# Fitting a nanobody to a helical patch on a DUF721 protein

The surface this nanobody covers is a helical patch where exposed phenylalanines and a leucine sit among polar and charged side chains. It belongs to a DUF721 domain-containing protein from an unclassified Parcubacteria group organism. None of these binders has been made or tested: all structures and binding effects are computed.

Target sequence: MAWIDINKILKSVKSRPQIKDKLKEQIIKKYLQKKRGIRDIVFRKGTLKIKVESTGLFQELFLNKENFRKEINDYLKEDTVEEVVLKRG

Starting nanobody: QVQLVESGGGLVQAGGSLRLSCAASGSTSSIYAVGWYRQAPGKERELVAAINIKSGSTYYADSVKGRFTISRDNAKNTVYLQMNSLKPEDTAVYYCAAYPSGKRASYWGQGTQVTVSS

Computed backbone of the complex, before any changes:
């Protein structure tokens, strides 16, 4: 099965930045669907906002936020996420 | 590769103040977050406060909000915990922990005792 190159898809949608962000958001959601306690995932203009259900997970992600950002960008194979914002929910 | 040394602990009366320091040495350029933990006898270690070294964003446990302030001096590779309005419940060994980019492990200091008498 051929790997879908996100960069080729994004280049084809170059005139609509909101559509590019929404597509990236959906890919990030698919990656994060395996992780418990993360909800309300929104990605726009380099910023990934997530809601975190528990204090323990919030603390873990706060202390490991840069590694989490890099993990997501490694999945995307580009430096798409520039900032992660955590909310308790 | 990174060594952390806590200082500033001691005995203080309730209502008093202490300032803890966490001095880092070694290969510190990869450190992006520092947390202060405490552990009282018979209790689990808990995160009290944390700071993102680059952005300055902070986190506080509900039990210390408004009383404790975490801060950094990047030029000195030191993170501080200012503890005001201390209560006997704050009595614990306080540890700092540093979180590097690209590694799963964290670095820990040896701890400093804080004792708050009533």
């Amino acid at each position: 099965m051929a790997w879908i190159d996100i960069n080729k898809i994004l280049k084809s949608v170059k005139s609509r930045p909101q559509i590019k962000d929404k597509l990236k958001e959906q890919i990030i959601k698919k990656y994060l669907q395996k992780k418990r306690g993360i909800r309300d995932i929104v990605f726009r203009k380099g910023t990934l906002k997530i809601k975190v259900e528990s204090t323990g997970l919030f603390q873990e992600l706060f202390l490991n936020k840069e590694n989490f950002r890099k993990e997501i960008n490694d999945y995307l194979k580009e430096d798409t996420v520039e900032e992660v914002v955590l909310k308790r929910g | 590769q990174v060594q952390l040394v806590e200082s500033g602990g001691g005995l203080v009366q309730a209502g008093g103040s202490l300032r803890l320091s966490c001095a880092a040495s070694g290969s510190t350029s990869s450190i992006y977050a520092v947390g202060w933990y405490r552990q009282a006898p018979g209790k689990e270690r808990e995160l009290v406060a944390a700071i993102n070294i680059k952005s300055g964003s902070t986190y506080y446990a509900d039990s210390v909000k408004g009383r404790f302030t975490i801060s950094r001096d990047n030029a000195k590779n030191t993170v501080y915990l200012q503890m005001n309005s201390l209560k006997p419940e704050d009595t614990a060994v306080y540890y700092c922990a540093a979180y590097p980019s690209g590694k799963r492990a964290s670095y820990w200091g040896q701890g400093t005792q804080v004792t708050v008498s009533s």

Numbering is sequential along each chain, not an antibody scheme. Every change is to the nanobody, and target residues are marked as such. Each mutant is built on and compared with the incumbent, the best design so far.

At the outset, the binding loops CDR1 and CDR2 lie mainly against target Leu63 and Phe62 respectively, while CDR3 reaches target Leu63, Asn67 and Lys70.

## Gly35 to Ile, Ser57 to Lys

Does this pair favour or disfavour binding?

Result: It strongly disfavours predicted binding, and the starting design stays.

Gly35 in CDR1 grazes target Leu63, and Ser57 in CDR2 rests on target Phe62. The mutant has no reliable docked structure. Isoleucine may crowd the interface, or lysine may repel nearby target Lys65.

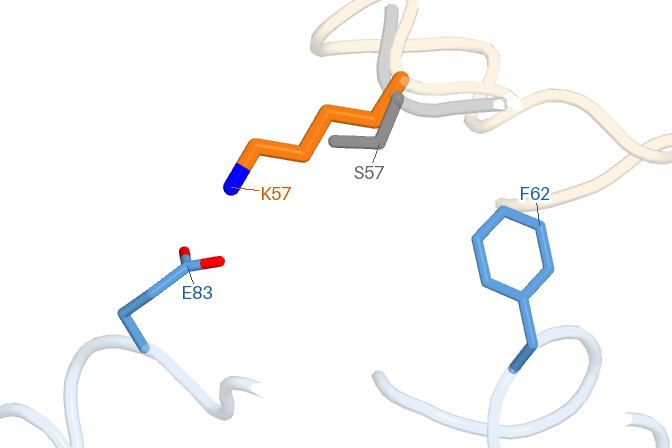
Ser57 to Lys, overlaid on the incumbent's pose, with the old side chain gray, the new one orange and target Phe62 and Glu83 blue. Here and below, any dashes link polar atoms that lie close in one sampled model; a bond that most other predictions lack is treated as absent in the text.

## Ala33 to Ser, Arg104 to Lys

What do these changes do to affinity?

Result: They raise predicted affinity, making this the incumbent.

In CDR1, Ser33 keeps alanine's packing against target Leu63 and adds a hydrogen bond to its backbone. Position 104 in CDR3 has no lasting contact either way. The small hydroxyl is the likelier cause, though neither change is tried alone.

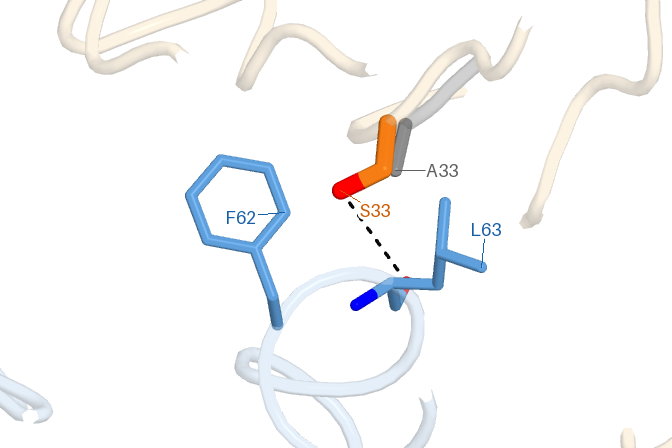
Ala33 to Ser, with target Phe62 and Leu63.

## Ser57 to Asp

Can I order this without worrying about losing binding?

Result: Yes, binding is predicted to improve, and Asp57 is carried forward.

Aspartate still rests on target Phe62 and now forms a salt bridge with target Lys65. The nanobody's Asn52 also gains packing on Phe62 and hydrogen bonds to its backbone and to Lys65. Pairing opposite charges beside the aromatic ring plausibly steadies CDR2.

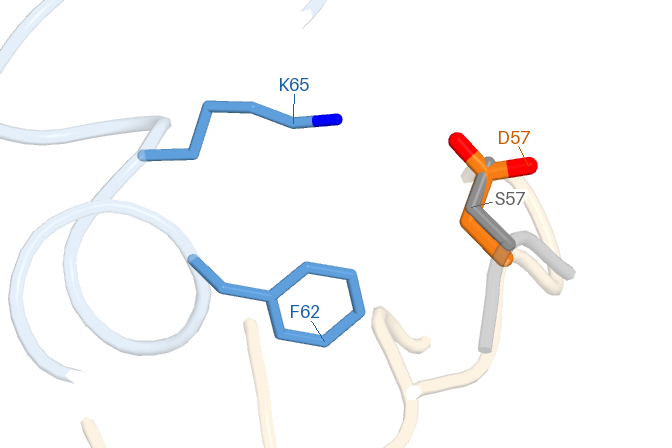
Ser57 to Asp, with target Phe62 and Lys65.

## Tyr99 to Asp

Is this change favourable for binding?

Result: It is predicted to be highly unfavourable and is dropped.

Tyr99 in CDR3 lies against target Leu63; with aspartate, no dependable complex emerges. A short, charged side chain is probably a poor cover for a greasy leucine.

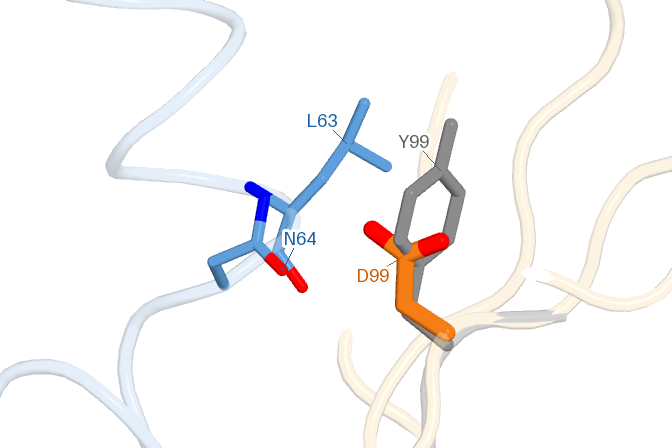
Tyr99 to Asp, overlaid on the incumbent's pose, with target Leu63 and Asn64.

## Asp57 to Glu, Tyr99 to Ile

What happens to affinity with this pair?

Result: Predicted affinity is about the same, so the incumbent stays.

Glu57 keeps the target Phe62 contact and Lys65 salt bridge, although the nanobody's Asn52 loses its hold on both residues. Ile99 packs against target Leu63 as tyrosine does, suggesting that nonpolar bulk matters more here than an aromatic ring.

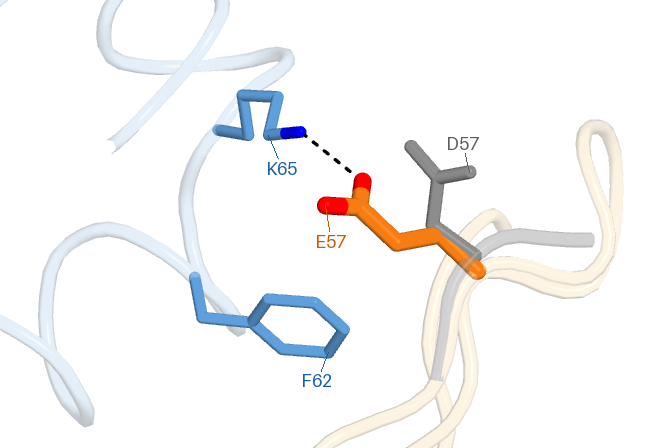
Asp57 to Glu, with target Phe62 and Lys65.

## Lys103 to Arg

Can I make this swap without losing binding?

Result: Yes, predicted binding holds roughly steady, though the incumbent keeps its place.

This CDR3 residue hydrogen-bonds to target Asn67 through its own backbone, which arginine does equally well. The nanobody's Asn52 loses its bond to target Lys65, at little apparent cost.

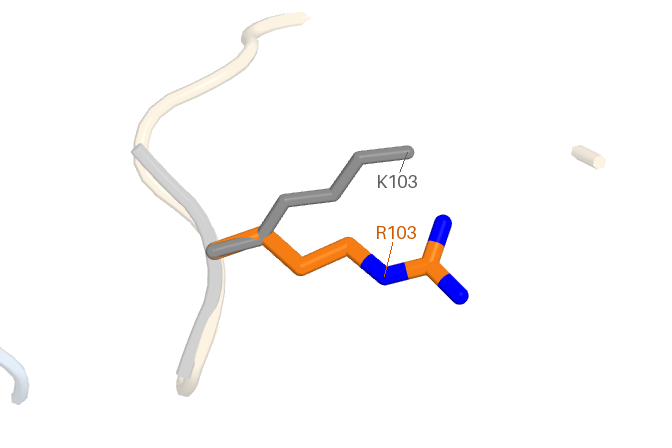
Lys103 to Arg, with no target residue close enough to draw.

## Ile51 to Phe, Asp57 to Val, Ser101 to Leu

Do these changes help or hinder binding?

Result: They greatly hinder predicted binding and are discarded.

No trustworthy pose is found. Valine cannot keep Asp57's salt bridge to target Lys65, nor leucine the hydrogen bond from Ser101 in CDR3 to target Lys70. Phenylalanine enlarges a CDR2 residue that only brushes target Phe62. Any of these could contribute.

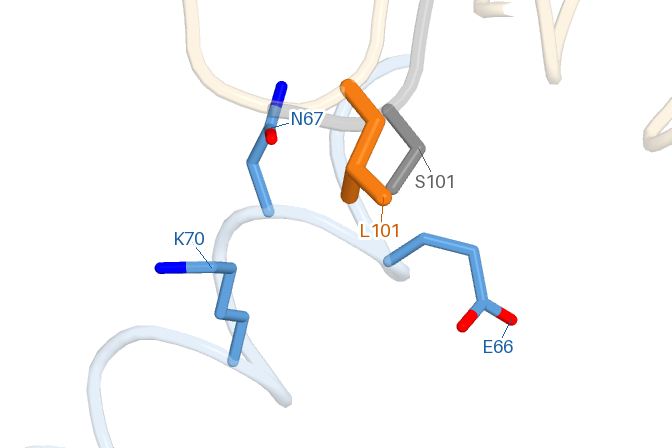
Ser101 to Leu, with target Glu66, Asn67 and Lys70.

## Tyr32 to Gln, Ala50 to Gly, Asn52 to Gly

Where does this trio take affinity?

Result: Predicted affinity rises, and all three changes enter the incumbent.

By now, Tyr32 in CDR1 only packs against target Lys65 and Glu66. Gln32 packs against target Asn64 and Glu66, and hydrogen-bonds to Asn67 and the backbones of Lys65 and Glu66. A flexible amide seems well suited to this polar stretch.

In CDR2, both glycines merely skim target Phe62, giving up Ala50's packing on Phe62 and Leu63 and Asn52's packing and hydrogen bonds. The nanobody's Pro100 also loses its backbone bond to target Asn67. Gln32 may outweigh these losses, but its share is not isolated.

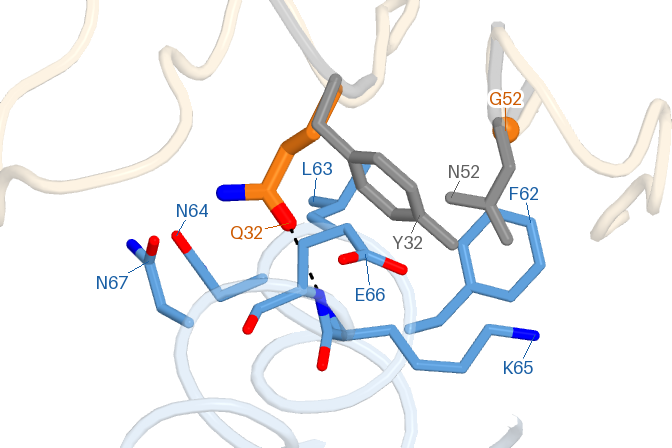
Tyr32 to Gln and Asn52 to Gly, with target Phe62 through Asn67.

## Gly35 to Asp, Tyr99 to Asp

Is this pair safe to order if I want to keep binding?

Result: No, predicted binding drops sharply, and the incumbent stands.

Both changes put negative charge near target Leu63, and no credible complex forms. Asp99 already does this alone, so little can be concluded about Asp35.

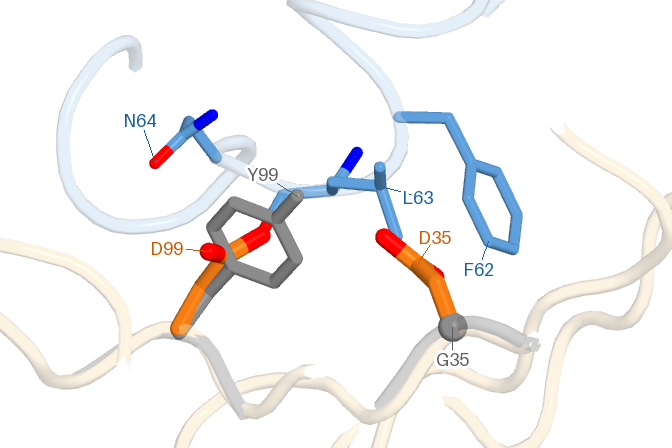
Tyr99 to Asp and Gly35 to Asp, overlaid on the incumbent's pose, with target Phe62, Leu63 and Asn64.

## Gly52 to Ser, Tyr59 to Trp, Tyr99 to Ile

Does this combination favour binding?

Result: It disfavours predicted binding and is not kept.

In CDR2, Trp59 preserves Tyr59's packing on target Phe58, Gln59 and Phe62 but loses the hydrogen bond to Gln59. Ser52 still only skims target Phe62, Ile99 still covers target Leu63, and Pro100 regains its bond to target Asn67. The missing tyrosine hydroxyl is a plausible cause.

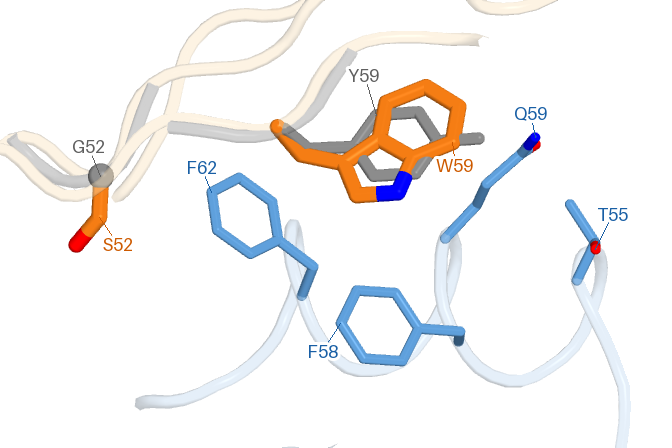
Tyr59 to Trp and Gly52 to Ser, with target Thr55, Phe58, Gln59 and Phe62.

## Gln32 to Tyr, Asp57 to Ser, Ala105 to Leu

How does affinity respond to these changes?

Result: Predicted affinity falls, so the incumbent remains.

Tyr32 rests on target Glu66 without glutamine's hydrogen bonds, and Ser57 loses the salt bridge, hardly reaching target Phe62 and Lys65. Position 105 in CDR3 has no stable contact before or after. Pro100's bond to target Asn67 returns but apparently cannot compensate.

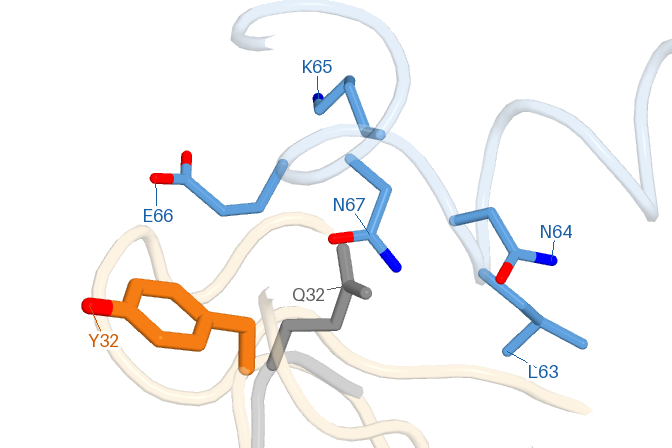
Gln32 to Tyr, with target Leu63 through Asn67.

## Gly50 to Arg, Tyr59 to Asp, Lys103 to Glu

Can I order these and expect to keep binding?

Result: No, a large loss is predicted, and the mutant is set aside.

Its placement on the target is uncertain. Arg50 adds bulk and charge beside target Phe62, while Asp59 removes the ring covering target Phe58, Gln59 and Phe62. Glu103 reverses a charge where the contact, to target Asn67, uses only backbone. The effects cannot be separated.

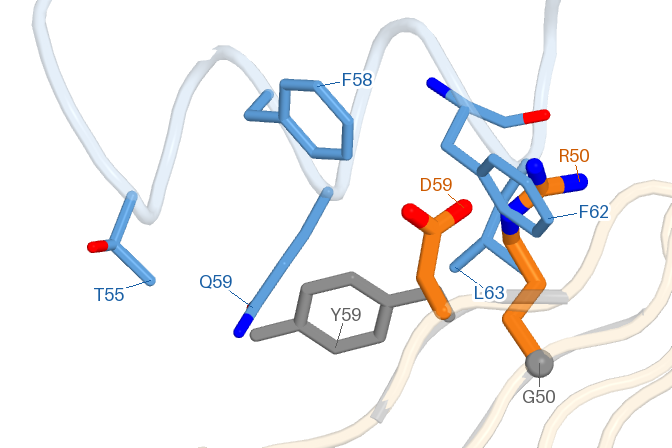
Tyr59 to Asp and Gly50 to Arg, overlaid on the incumbent's pose, with target Thr55, Phe58, Gln59, Phe62 and Leu63.

## Ser33 to Thr, Ser55 to Val, Ser101 to Arg

Is this set favourable or unfavourable for binding?

Result: It is very unfavourable in the prediction and goes no further.

Thr33 keeps serine's contacts with target Leu63, and Val55 in CDR2 gains only a glancing touch on target Glu83. Arg101 trades the hydrogen bond to target Lys70 for packing on Glu66. Repulsion from Lys70 may contribute, but the contacts do not fully explain so large a drop.

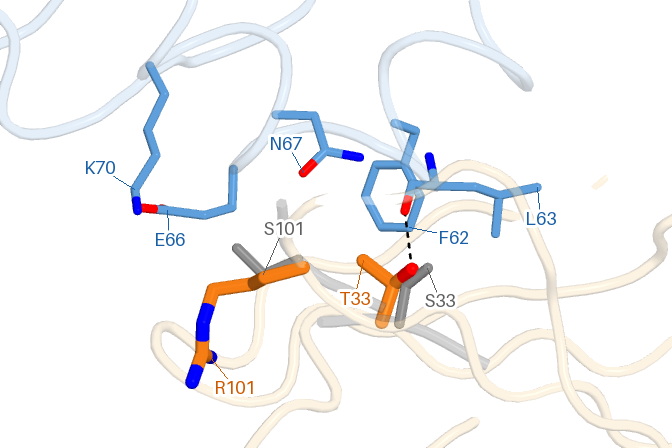
Ser33 to Thr and Ser101 to Arg, with target Phe62, Leu63, Glu66, Asn67 and Lys70.

## Gly50 to Glu

What does this change do to affinity?

Result: It greatly reduces predicted affinity, so Gly50 stays.

Glycine sits just within reach of target Phe62, and glutamate leaves no convincing pose. Alanine fits here in earlier designs, so the likely problem is size, buried charge or both.

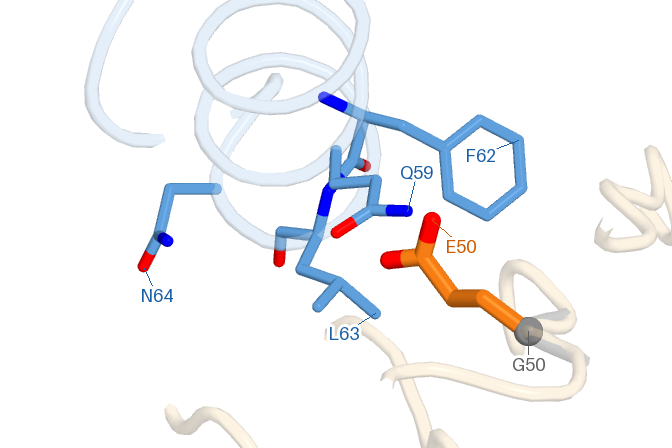
Gly50 to Glu, overlaid on the incumbent's pose, with target Gln59, Phe62, Leu63 and Asn64.

## Tyr99 to Gln, Pro100 to Ile

Can I order this pair without risking binding?

Result: No, binding is expected to fall steeply, and the incumbent holds.

The mutant cannot be placed reliably. Gln99 offers target Leu63 a polar partner, echoing Asp99. Pro100 only grazes target Asn67, but replacing its rigid ring could reshape CDR3.

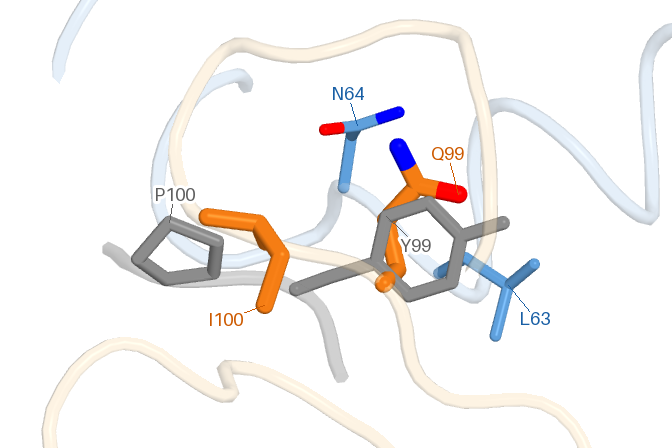
Tyr99 to Gln and Pro100 to Ile, with target Leu63 and Asn64.

## Gln32 to Ser, Tyr59 to Phe

Do these changes favour or disfavour binding?

Result: They heavily disfavour predicted binding and are not adopted.

Ser32 touches target Glu66 but loses glutamine's hydrogen bonds. Phe59 keeps the aromatic packing but cannot hydrogen-bond to target Gln59. Although Pro100 recovers its bond to target Asn67, the lost polar contacts probably matter more.

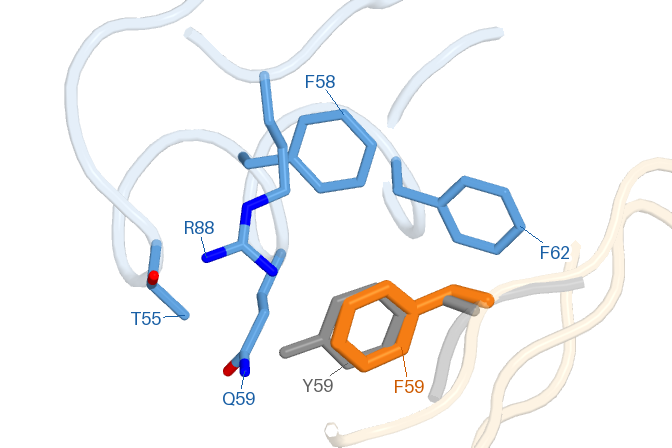
Tyr59 to Phe, with target Thr55, Phe58, Gln59, Phe62 and Arg88.

## The final design

The best design is the mutant that introduces Gln32, Gly50 and Gly52, on top of Ser33, Asp57 and Lys104. Its modelled interface is confident, and its predicted binding is far better than the start's.

Final nanobody: QVQLVESGGGLVQAGGSLRLSCAASGSTSSIQSVGWYRQAPGKERELVAGIGIKSGDTYYADSVKGRFTISRDNAKNTVYLQMNSLKPEDTAVYYCAAYPSGKKASYWGQGTQVTVSS

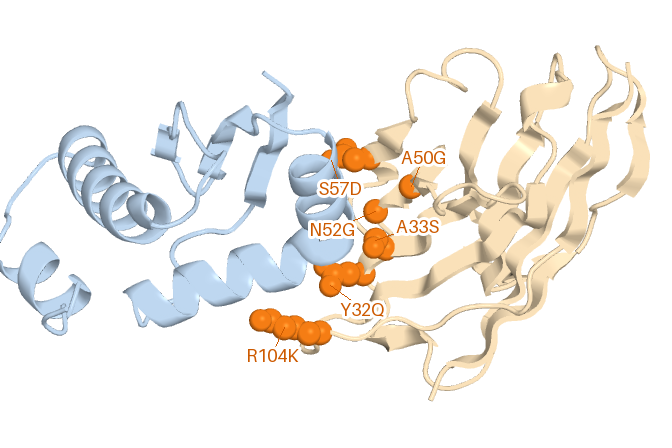
The final complex, with the target pale blue, the nanobody pale orange and side chains that differ from the start as orange spheres.

## What this target wants from a binder

The predictions favour a nonpolar centre with well-placed polar partners around it. Tyr59 covers target Phe58, Gln59 and Phe62 and hydrogen-bonds to Gln59. Framework Leu47 and a hydrophobic residue at 99, tyrosine or perhaps isoleucine, cover target Leu63, while Ser33 bonds to its backbone.

Around that centre, they favour an acid at 57 for target Lys65, glutamine at 32 for target Asn64 through Asn67, and serine at 101 for target Lys70. The backbones of Gly102 and Lys103 hold target Asn67.

The predictions argue most directly against aspartate at 99 and glutamate at 50, which seems best kept small. With less certainty, because the changes come in combinations, they also discourage enlarging Gly35 or Ser101 and giving up the hydrogen bonds of Gln32 and Tyr59.